# Side-chain changes in a minibinder against a response regulatory domain

The target is a response regulatory domain-containing protein from Hymenobacteraceae, and the sequence used may represent one domain of it: MKTYLIDDDTLSTYLTEQLLRAEGFSNTINTFDSAQQALQQLVEDKDKAAPQVVFLDLNMPAMNGWEFLDALAPYEGELLGHCHIYILTSSLALADLEKSKSYDLVSGLIHKPIDIEEIRAIQSQLEEEDTSSNCVQG

The starting design is a minibinder of 71 residues: GLSPEEREQRRLAREARPALAELRELFREAPEKTAMSARILRNMEAVAGTAPLPILKEMLRRVRRGIREAR

Predicted complex (target, then binder):
Amino acid sequence: MKTYLIDDDTLSTYLTEQLLRAEGFSNTINTFDSAQQALQQLVEDKDKAAPQVVFLDLNMPAMNGWEFLDALAPYEGELLGHCHIYILTSSLALADLEKSKSYDLVSGLIHKPIDIEEIRAIQSQLEEEDTSSNCVQG
Amino acid sequence: GLSPEEREQRRLAREARPALAELRELFREAPEKTAMSARILRNMEAVAGTAPLPILKEMLRRVRRGIREAR
């Protein structure tokens, strides 16, 4: 399961990446400390090598997570159903929850740090939606 | 002879041992019910044994701060 992890906090990125690897979520994890760089890469990859999962931090310098989502709007038709975005946030503000619902590409909003149970839930949900062979969980 | 990269890796490993040892001691001091959640501490502990030195230093910085603020 190809995964992007977009977060400028080095410790947060390391914790999330290590947990994803330990749970067998993905062995193809691309980390980005810049939303701009991640956007550029995603646009290049969109049709043939697009990530199936994106973990997206909201609070980043220069281009924040909302601006990243806005920039994906022209590509929504190519990504919807194939690329699932999970917002990671250090604060669960009601305004952010409400705003996230206006983005069809966003599948969820998760308080950082993501934990093993949340990783397993995402993995199970995506395996269900992907009509490929149903793998026995763990 | 060691390459510059191999020399740097050895230096980082030497510095990582005391950092990891201190971090494990801090994890054992029993995290109090404070601003730093048990979930964050558990996640750090799960990966600390293989973490590179810059990550260990950041973990130390955050755990030390959390203990100090709980006093």
């Amino acid at each position: 399961m190809k995964t992007y992890l977009i977060d400028d906090d080095t410790l947060s990125t390391y914790l999330t990446e290590q947990l994803l690897r330990a749970e067998g979520f993905s062995n193809t994890i691309n980390t980005f400390d810049s939303a701009q760089q991640a956007l550029q890469q995603l646009v290049e990859d969109k049709d043939k090598a697009a990530p199936q999962v994106v973990f997206l931090d909201l609070n980043m310098p220069a281009m924040n997570g909302w601006e990243f989502l806005d920039a994906l709007a022209p590509y929504e038709g190519e990504l919807l159903g194939h690329c699932h975005i999970y917002i990671l946030t250090s604060s669960l503000a009601l305004a952010d929850l409400e705003k996230s619902k206006s983005y069809d590409l966003v599948s969820g909003l998760i308080h950082k740090p993501i934990d093993i149970e949340e990783i397993r839930a995402i993995q199970s949900q995506l395996e269900e939606e992907d009509t490929s062979s149903n793998c026995v969980q763990g | 002879g060691l390459s510059p990269e191999e020399r740097e890796q050895r230096r980082l490993a030497r510095e990582a041992r005391p950092a990891l040892a201190e971090l494990r001691e801090l994890f054992r001091e029993a995290p109090e019910k404070t601003a730093m959640s048990a979930r964050i501490l558990r996640n750090m502990e799960a990966v600390a044994g293989t973490a590179p030195l810059p990550i260990l230093k950041e973990m130390l910085r955050r755990v030390r701060r959390g203990i100090r603020e709980a006093r």

The site on the target has a largely nonpolar centre, formed by the helical residues T10, L11, Y14, L15, Q18 and L19 and by P113 in a nearby loop. Acidic side chains flank it, with D9 at one edge and D115 and E118 at another, and the target backbone from H111 to I114 offers hydrogen-bonding partners.

In the starting binder, helix 2 places I40 against target P113, N43 against L19, M44 against L15 and V47 against Y14 and Q18. From the same helix, R39 forms salt bridges with target D115 and E118. The binder's loop residues A51 and P52 join I55 of helix 3 around target Y14. Further along helix 3, E58, M59 and R62 meet target L11, and R62 also pairs with target D9.

All structures and outcomes described here are predictions, and none rests on a binding measurement.

## T50F/P52W

The first candidate, T50F/P52W, is a far poorer predicted binder than the starting design. Both positions lie in the binder loop between helices 2 and 3, where T50 grazes target Y14 and P52 rests against it. With the aromatic replacements, the binder cannot be placed reliably on the target. The large rings may crowd the tyrosine, or the loop may need the rigidity of proline. Neither change is kept.

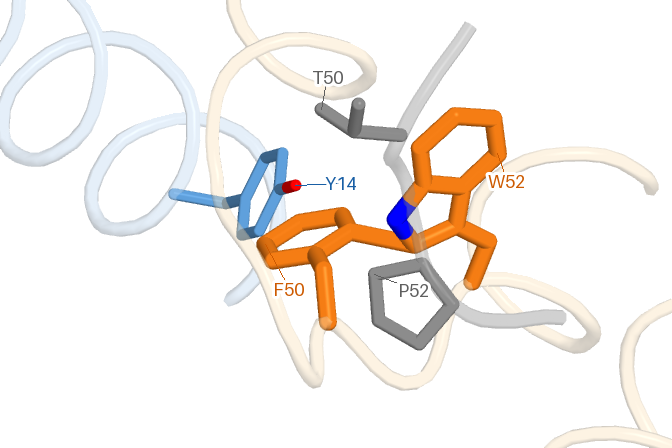
T50F/P52W is laid onto the earlier design's pose beside target Y14, with old side chains in gray, new ones in orange and target residues in blue. Each close-up shows one of several predicted models, with close polar atoms joined by dashes; the discussion ignores those that don't recur across predictions.

## I40F

With I40F in helix 2, the binder outperforms the starting design in silico. Isoleucine touches only target P113, whereas phenylalanine also reaches L11 and L15. Nearby, binder R39 comes to lie against target P113, and binder N43 leaves target L19. A hydrophobic ring plausibly suits this nonpolar patch, although the added reach need not be the cause of the gain. I40F is carried forward.

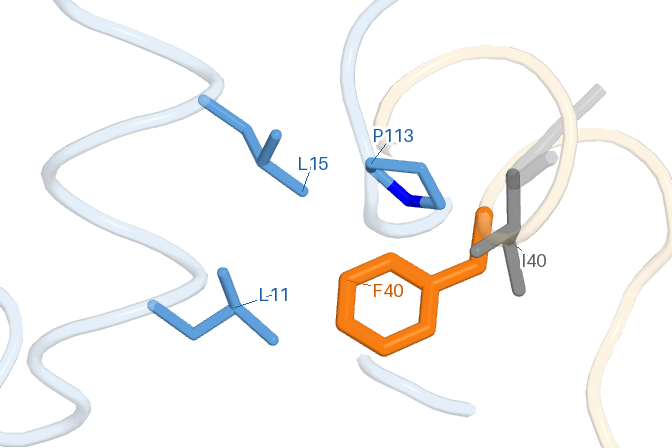
Binder change I40F is shown with target L11, L15 and P113.

## I55T/R62K

The helix 3 pair I55T/R62K underperforms the best design so far by a wide computed margin. Beforehand, binder I55 lies against target Y14, while R62 pairs with target D9 and leans on L11. Afterwards, no dependable arrangement of the complex emerges. Threonine offers less nonpolar surface, and lysine keeps the charge without arginine's broad hydrogen-bonding group, so either could contribute. The pair is discarded.

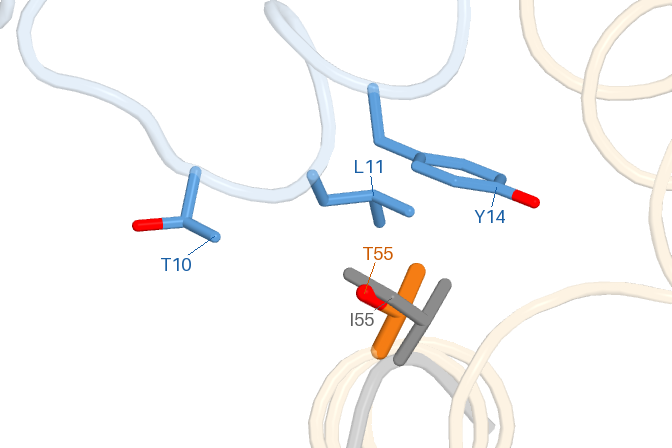
Binder change I55T appears beside target T10, L11 and Y14.

## F40M

F40M leaves predicted binding about level with the best design so far. Methionine keeps the contact with target P113 but gives up those with L11 and L15, while binder N43 regains target L19. The ring's wider reach therefore seems dispensable, and the contacts do not explain why methionine matches phenylalanine when isoleucine does not. F40 stays.

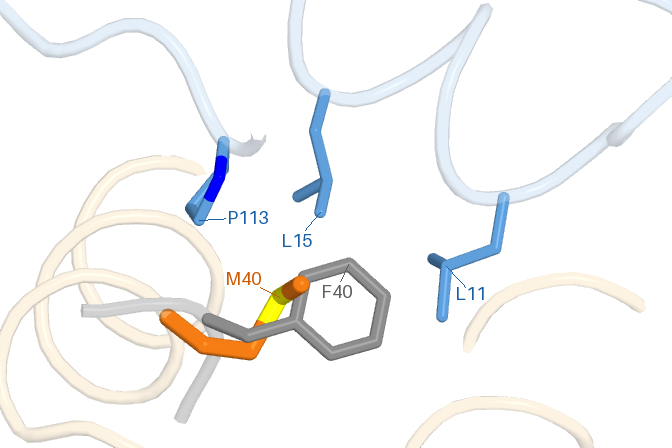
Target L11, L15 and P113 are drawn around binder change F40M.

## V47L/P52S

By the score, V47L/P52S is greatly inferior to the best design so far. Binder V47 in helix 2 and P52 in the loop both rest on target Y14, and replacing them leaves the binding mode uncertain. Leucine may fit less well than the compact valine, and serine may loosen the loop, but their effects cannot be separated here. Both original residues remain.

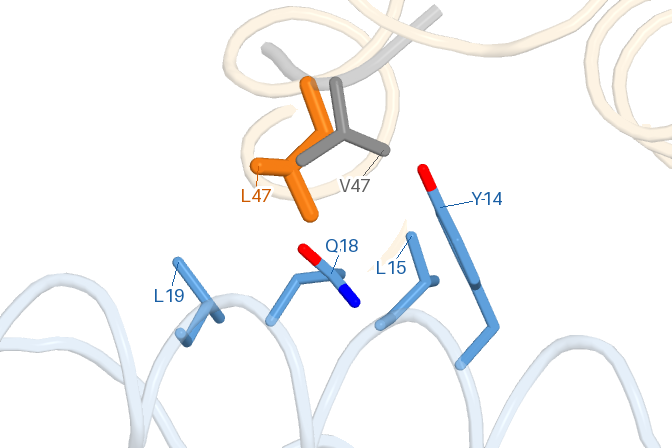
Binder change V47L is shown near target Y14, L15, Q18 and L19.

## F40S

F40S yields a poorer predicted binder than the best design so far. Serine still touches target P113 but reaches neither L11 nor L15. Since methionine loses the same contacts at no evident cost, the likelier cause is the small, polar character of serine on a hydrophobic surface. Phenylalanine is retained.

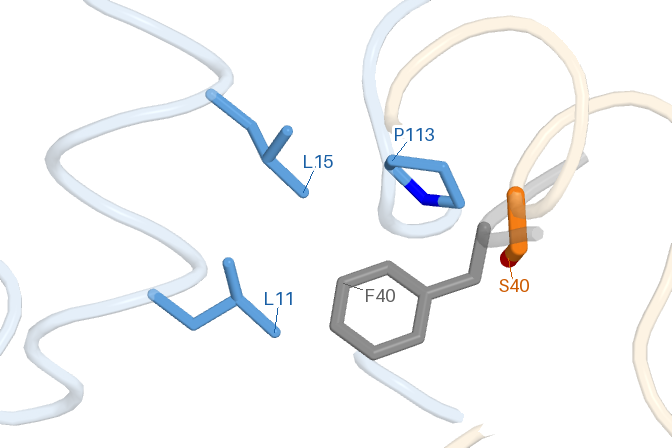
Binder change F40S is drawn against target L11, L15 and P113.

## R39D/N43L/R62L

The candidate carrying R39D/N43L/R62L underperforms in silico and is set aside. Binder R39 pairs with target D115 and E118 and hydrogen-bonds to the backbone of H111 and P113, whereas aspartate, which shares the charge of that edge, makes no lasting contact. Binder L43 trades asparagine's hydrogen bond to the target I114 backbone for broader nonpolar contact across L15, L19 and P113. Binder L62 cannot pair with target D9 and only brushes L11. Although binder I55 gains target T10 and L11, the added packing apparently fails to repay the lost polar interactions.

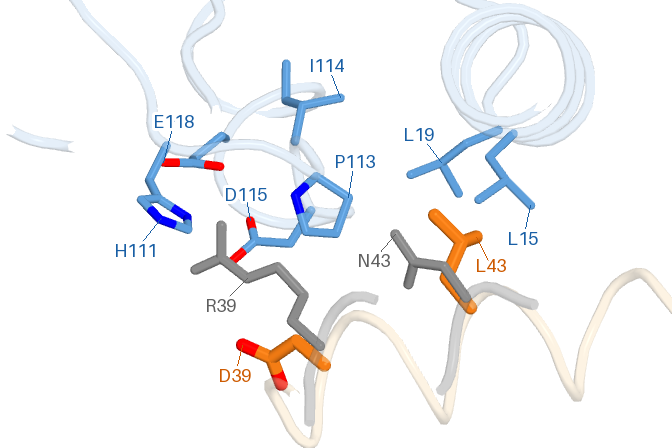
Binder changes R39D/N43L appear with target L15, L19, H111, P113, I114, D115 and E118.

## N43Q

N43Q, in helix 2, gives a better predicted binder than the best design so far. Glutamine preserves asparagine's contact with target L15 and its hydrogen bond to the I114 backbone, and it adds contact with P113. The extra methylene probably lets the side chain cover more nonpolar surface while its amide stays bonded. The design now carries I40F/N43Q.

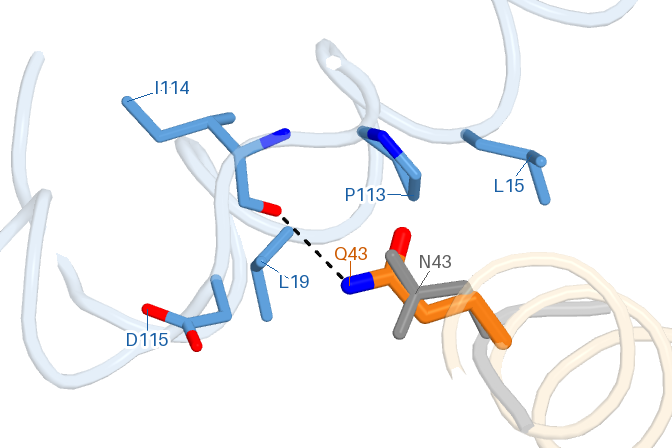
Binder change N43Q is shown among target L15, L19, P113, I114 and D115.

## F40S/Q43N/R65E

Combining F40S/Q43N/R65E makes the design far inferior by the score. Binder S40 again touches target P113 without L11 or L15. Binder N43 keeps target P113 and the I114 hydrogen bond but meets L19 in place of L15. Position 65, in helix 3, has no persistent target contact as either residue. Serine at 40 and asparagine at 43 are each disfavored in earlier single comparisons, so their costs may accumulate, while the share of R65E is unknown. None is adopted.

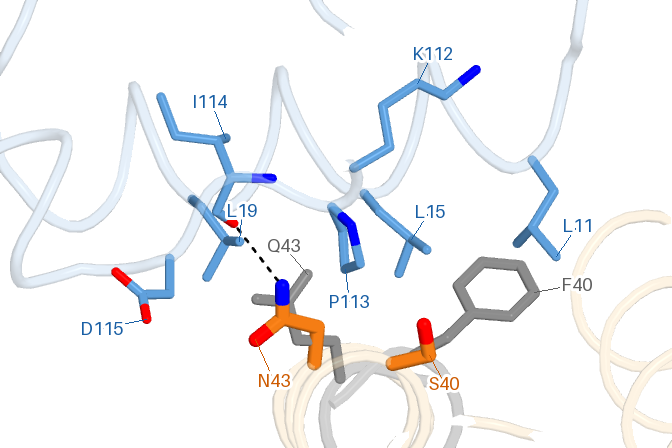
Binder changes F40S/Q43N are drawn with target residues including L11, L15, L19, P113 and I114.

## T34V/M59V

T34V/M59V outperforms the best design so far in silico. Binder position 34 lies in a loop and does not engage the target steadily before or after, while V59 in helix 3 touches target L11 as methionine does. Elsewhere, binder V47 gains target L15 as M44 loses it, and binder I55 gains target T10. A subtle resettling of the interface may be responsible, but neither change can be credited alone. Both are carried forward.

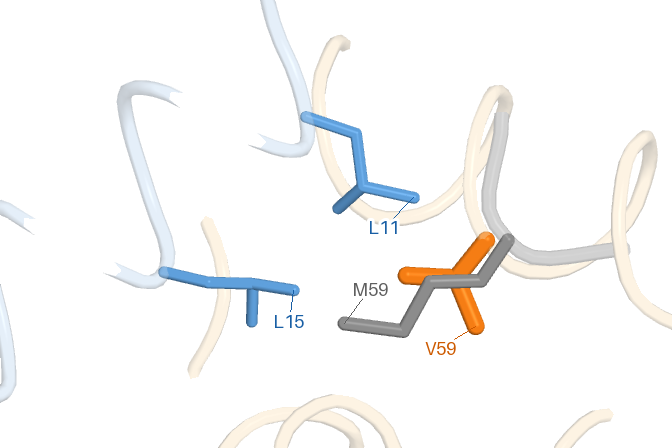
Binder change M59V appears beside target L11 and L15.

## A51L

The single loop change A51L produces a much poorer predicted binder. Alanine sits directly against target Y14, and with leucine in its place the complex has no trustworthy modelled geometry. The space beside the tyrosine probably admits a methyl group but not a large branched side chain, however hydrophobic. A51 is kept.

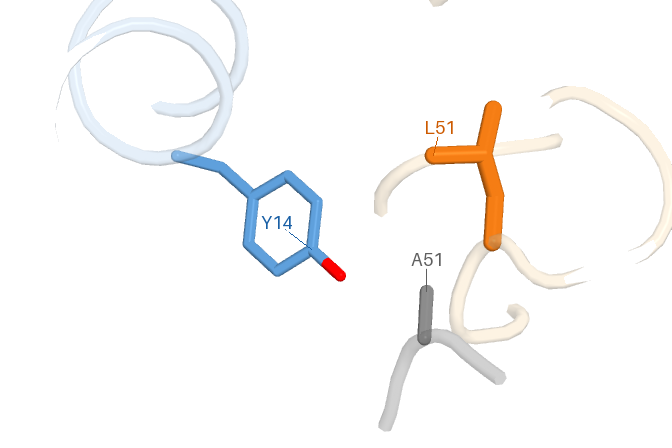
Binder change A51L is shown next to target Y14.

## R39F/A51I/I55V

In silico, R39F/A51I/I55V underperforms the best design so far severely. No reliable placement is found, so only the earlier contacts can guide interpretation. Phenylalanine cannot reproduce the salt bridges from binder R39 to target D115 and E118, isoleucine adds bulk beside target Y14, and valine shortens a side chain that meets target T10 and Y14. The result is consistent with crowding at position 51 but does not isolate it. All three changes are dropped.

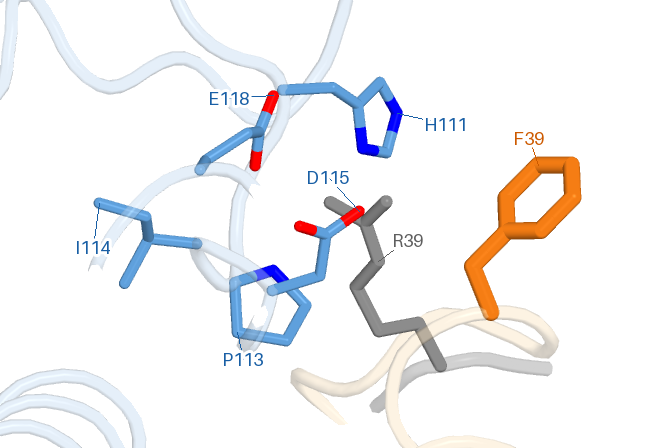
Binder change R39F is drawn with target H111, P113, I114, D115 and E118.

## R39K/R62T

R39K/R62T is inferior by the score and is not retained. Binder K39 reproduces arginine's interactions, including the hydrogen bond to the target P113 backbone and the salt bridges with D115 and E118. Binder T62 still touches target L11 but loses the pairing with D9, and binder E58 also slips away from L11. The contacts point toward position 62 as the source of the loss, though it is not changed alone.

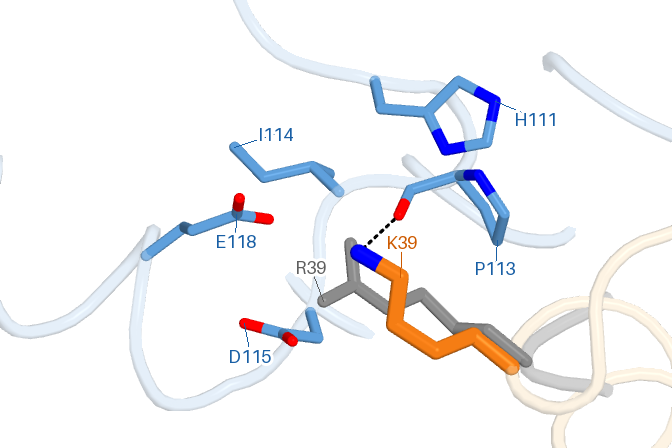
Target H111, P113, I114, D115 and E118 are shown around binder change R39K.

## E29R/L53I/V59M

With E29R/L53I/V59M, the candidate is a better predicted binder than the best design so far. Neither position 29 in helix 1 nor position 53 in helix 3 holds a stable target contact before or after, and the restored M59 only skims target L11. Binder V47 gains target Q18, and binder I55 gains target L11 as M44 loses it. These shifts do not clearly explain the improvement. All three changes are adopted together.

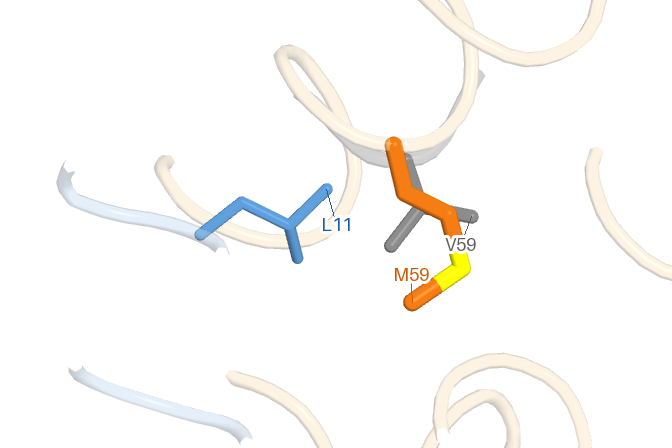
Binder change V59M appears with target L11.

## V47L/R62M

V47L/R62M proves markedly inferior by the score. Binder L47 meets target Y14, L15 and Q18, just as valine does. Binder M62 stays against target L11 but, being uncharged, forms no salt bridge with D9. Target L11 also gains binder M59 and loses E58. The missing charge pair is the most visible cause, although V47L appears in an earlier large loss and may contribute too. Neither change is kept.

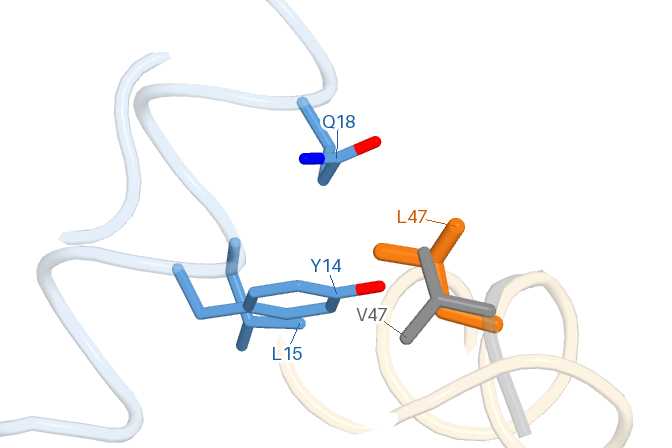
Binder change V47L is drawn beside target Y14, L15 and Q18.

## R39K/F40V

R39K/F40V performs about as well in silico as the best design so far. Binder K39 keeps contact with target P113 and the salt bridge with D115, but loses the backbone hydrogen bond and the pairing with E118. Binder V40 touches only target P113, and V47 loses target L15. A positive charge at 39 and a nonpolar residue at 40 may matter more than the full set of contacts. With no clear gain, R39 and F40 remain.

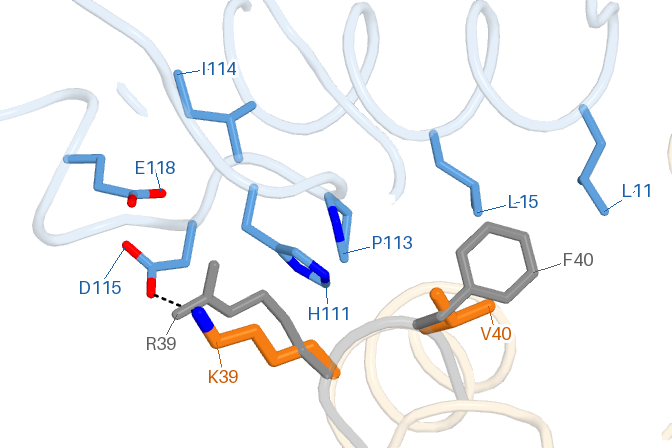
Binder changes R39K/F40V are shown with target L11, L15, H111, P113, I114, D115 and E118.

## The resulting design: E29R/T34V/I40F/N43Q/L53I

The best design overall is the one reached through E29R/L53I/V59M. It is a far better predicted binder than the start, and its interface is modelled with confidence. Its sequence is: GLSPEEREQRRLAREARPALAELRELFRRAPEKVAMSARFLRQMEAVAGTAPIPILKEMLRRVRRGIREAR

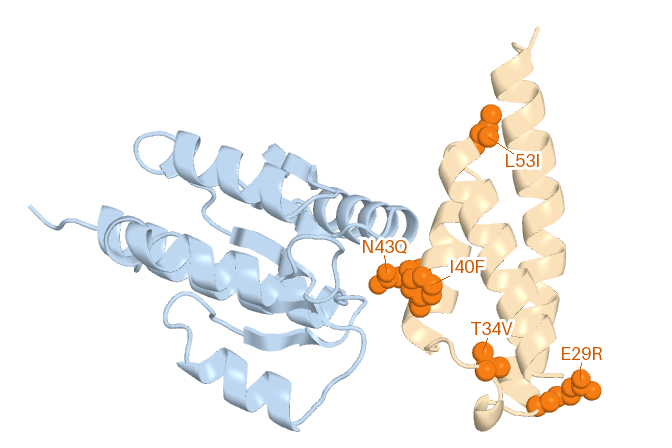
The whole final complex is shown with the target in pale blue, the binder in pale orange and the side chains that differ from the start as orange spheres.

## What the target asks of a binder

The predictions favor a nonpolar centre held between two positive charges. Binder position 39 faces target D115 and E118, where arginine serves and lysine appears tolerable. Binder R62 pairs with target D9, and every candidate that replaces it fares worse, although each also carries other changes.

Over target L11, L15 and P113, the predictions favor phenylalanine or methionine at binder position 40, with valine tolerated alongside K39. At position 43 they prefer glutamine, which combines packing with a hydrogen bond to the target I114 backbone. Binder M44 and E58 complete this surface but are never varied, and the changes at 29, 34 and 53 accompany gains without being individually shown to cause them.

Around target Y14, the predictions favor keeping the close nonpolar fit of binder V47, A51, P52 and I55, with the most direct evidence for a small side chain at 51. On the same computed evidence, a design should avoid added bulk beside this tyrosine, a small polar residue at 40, and the loss of positive charge opposite either acidic edge.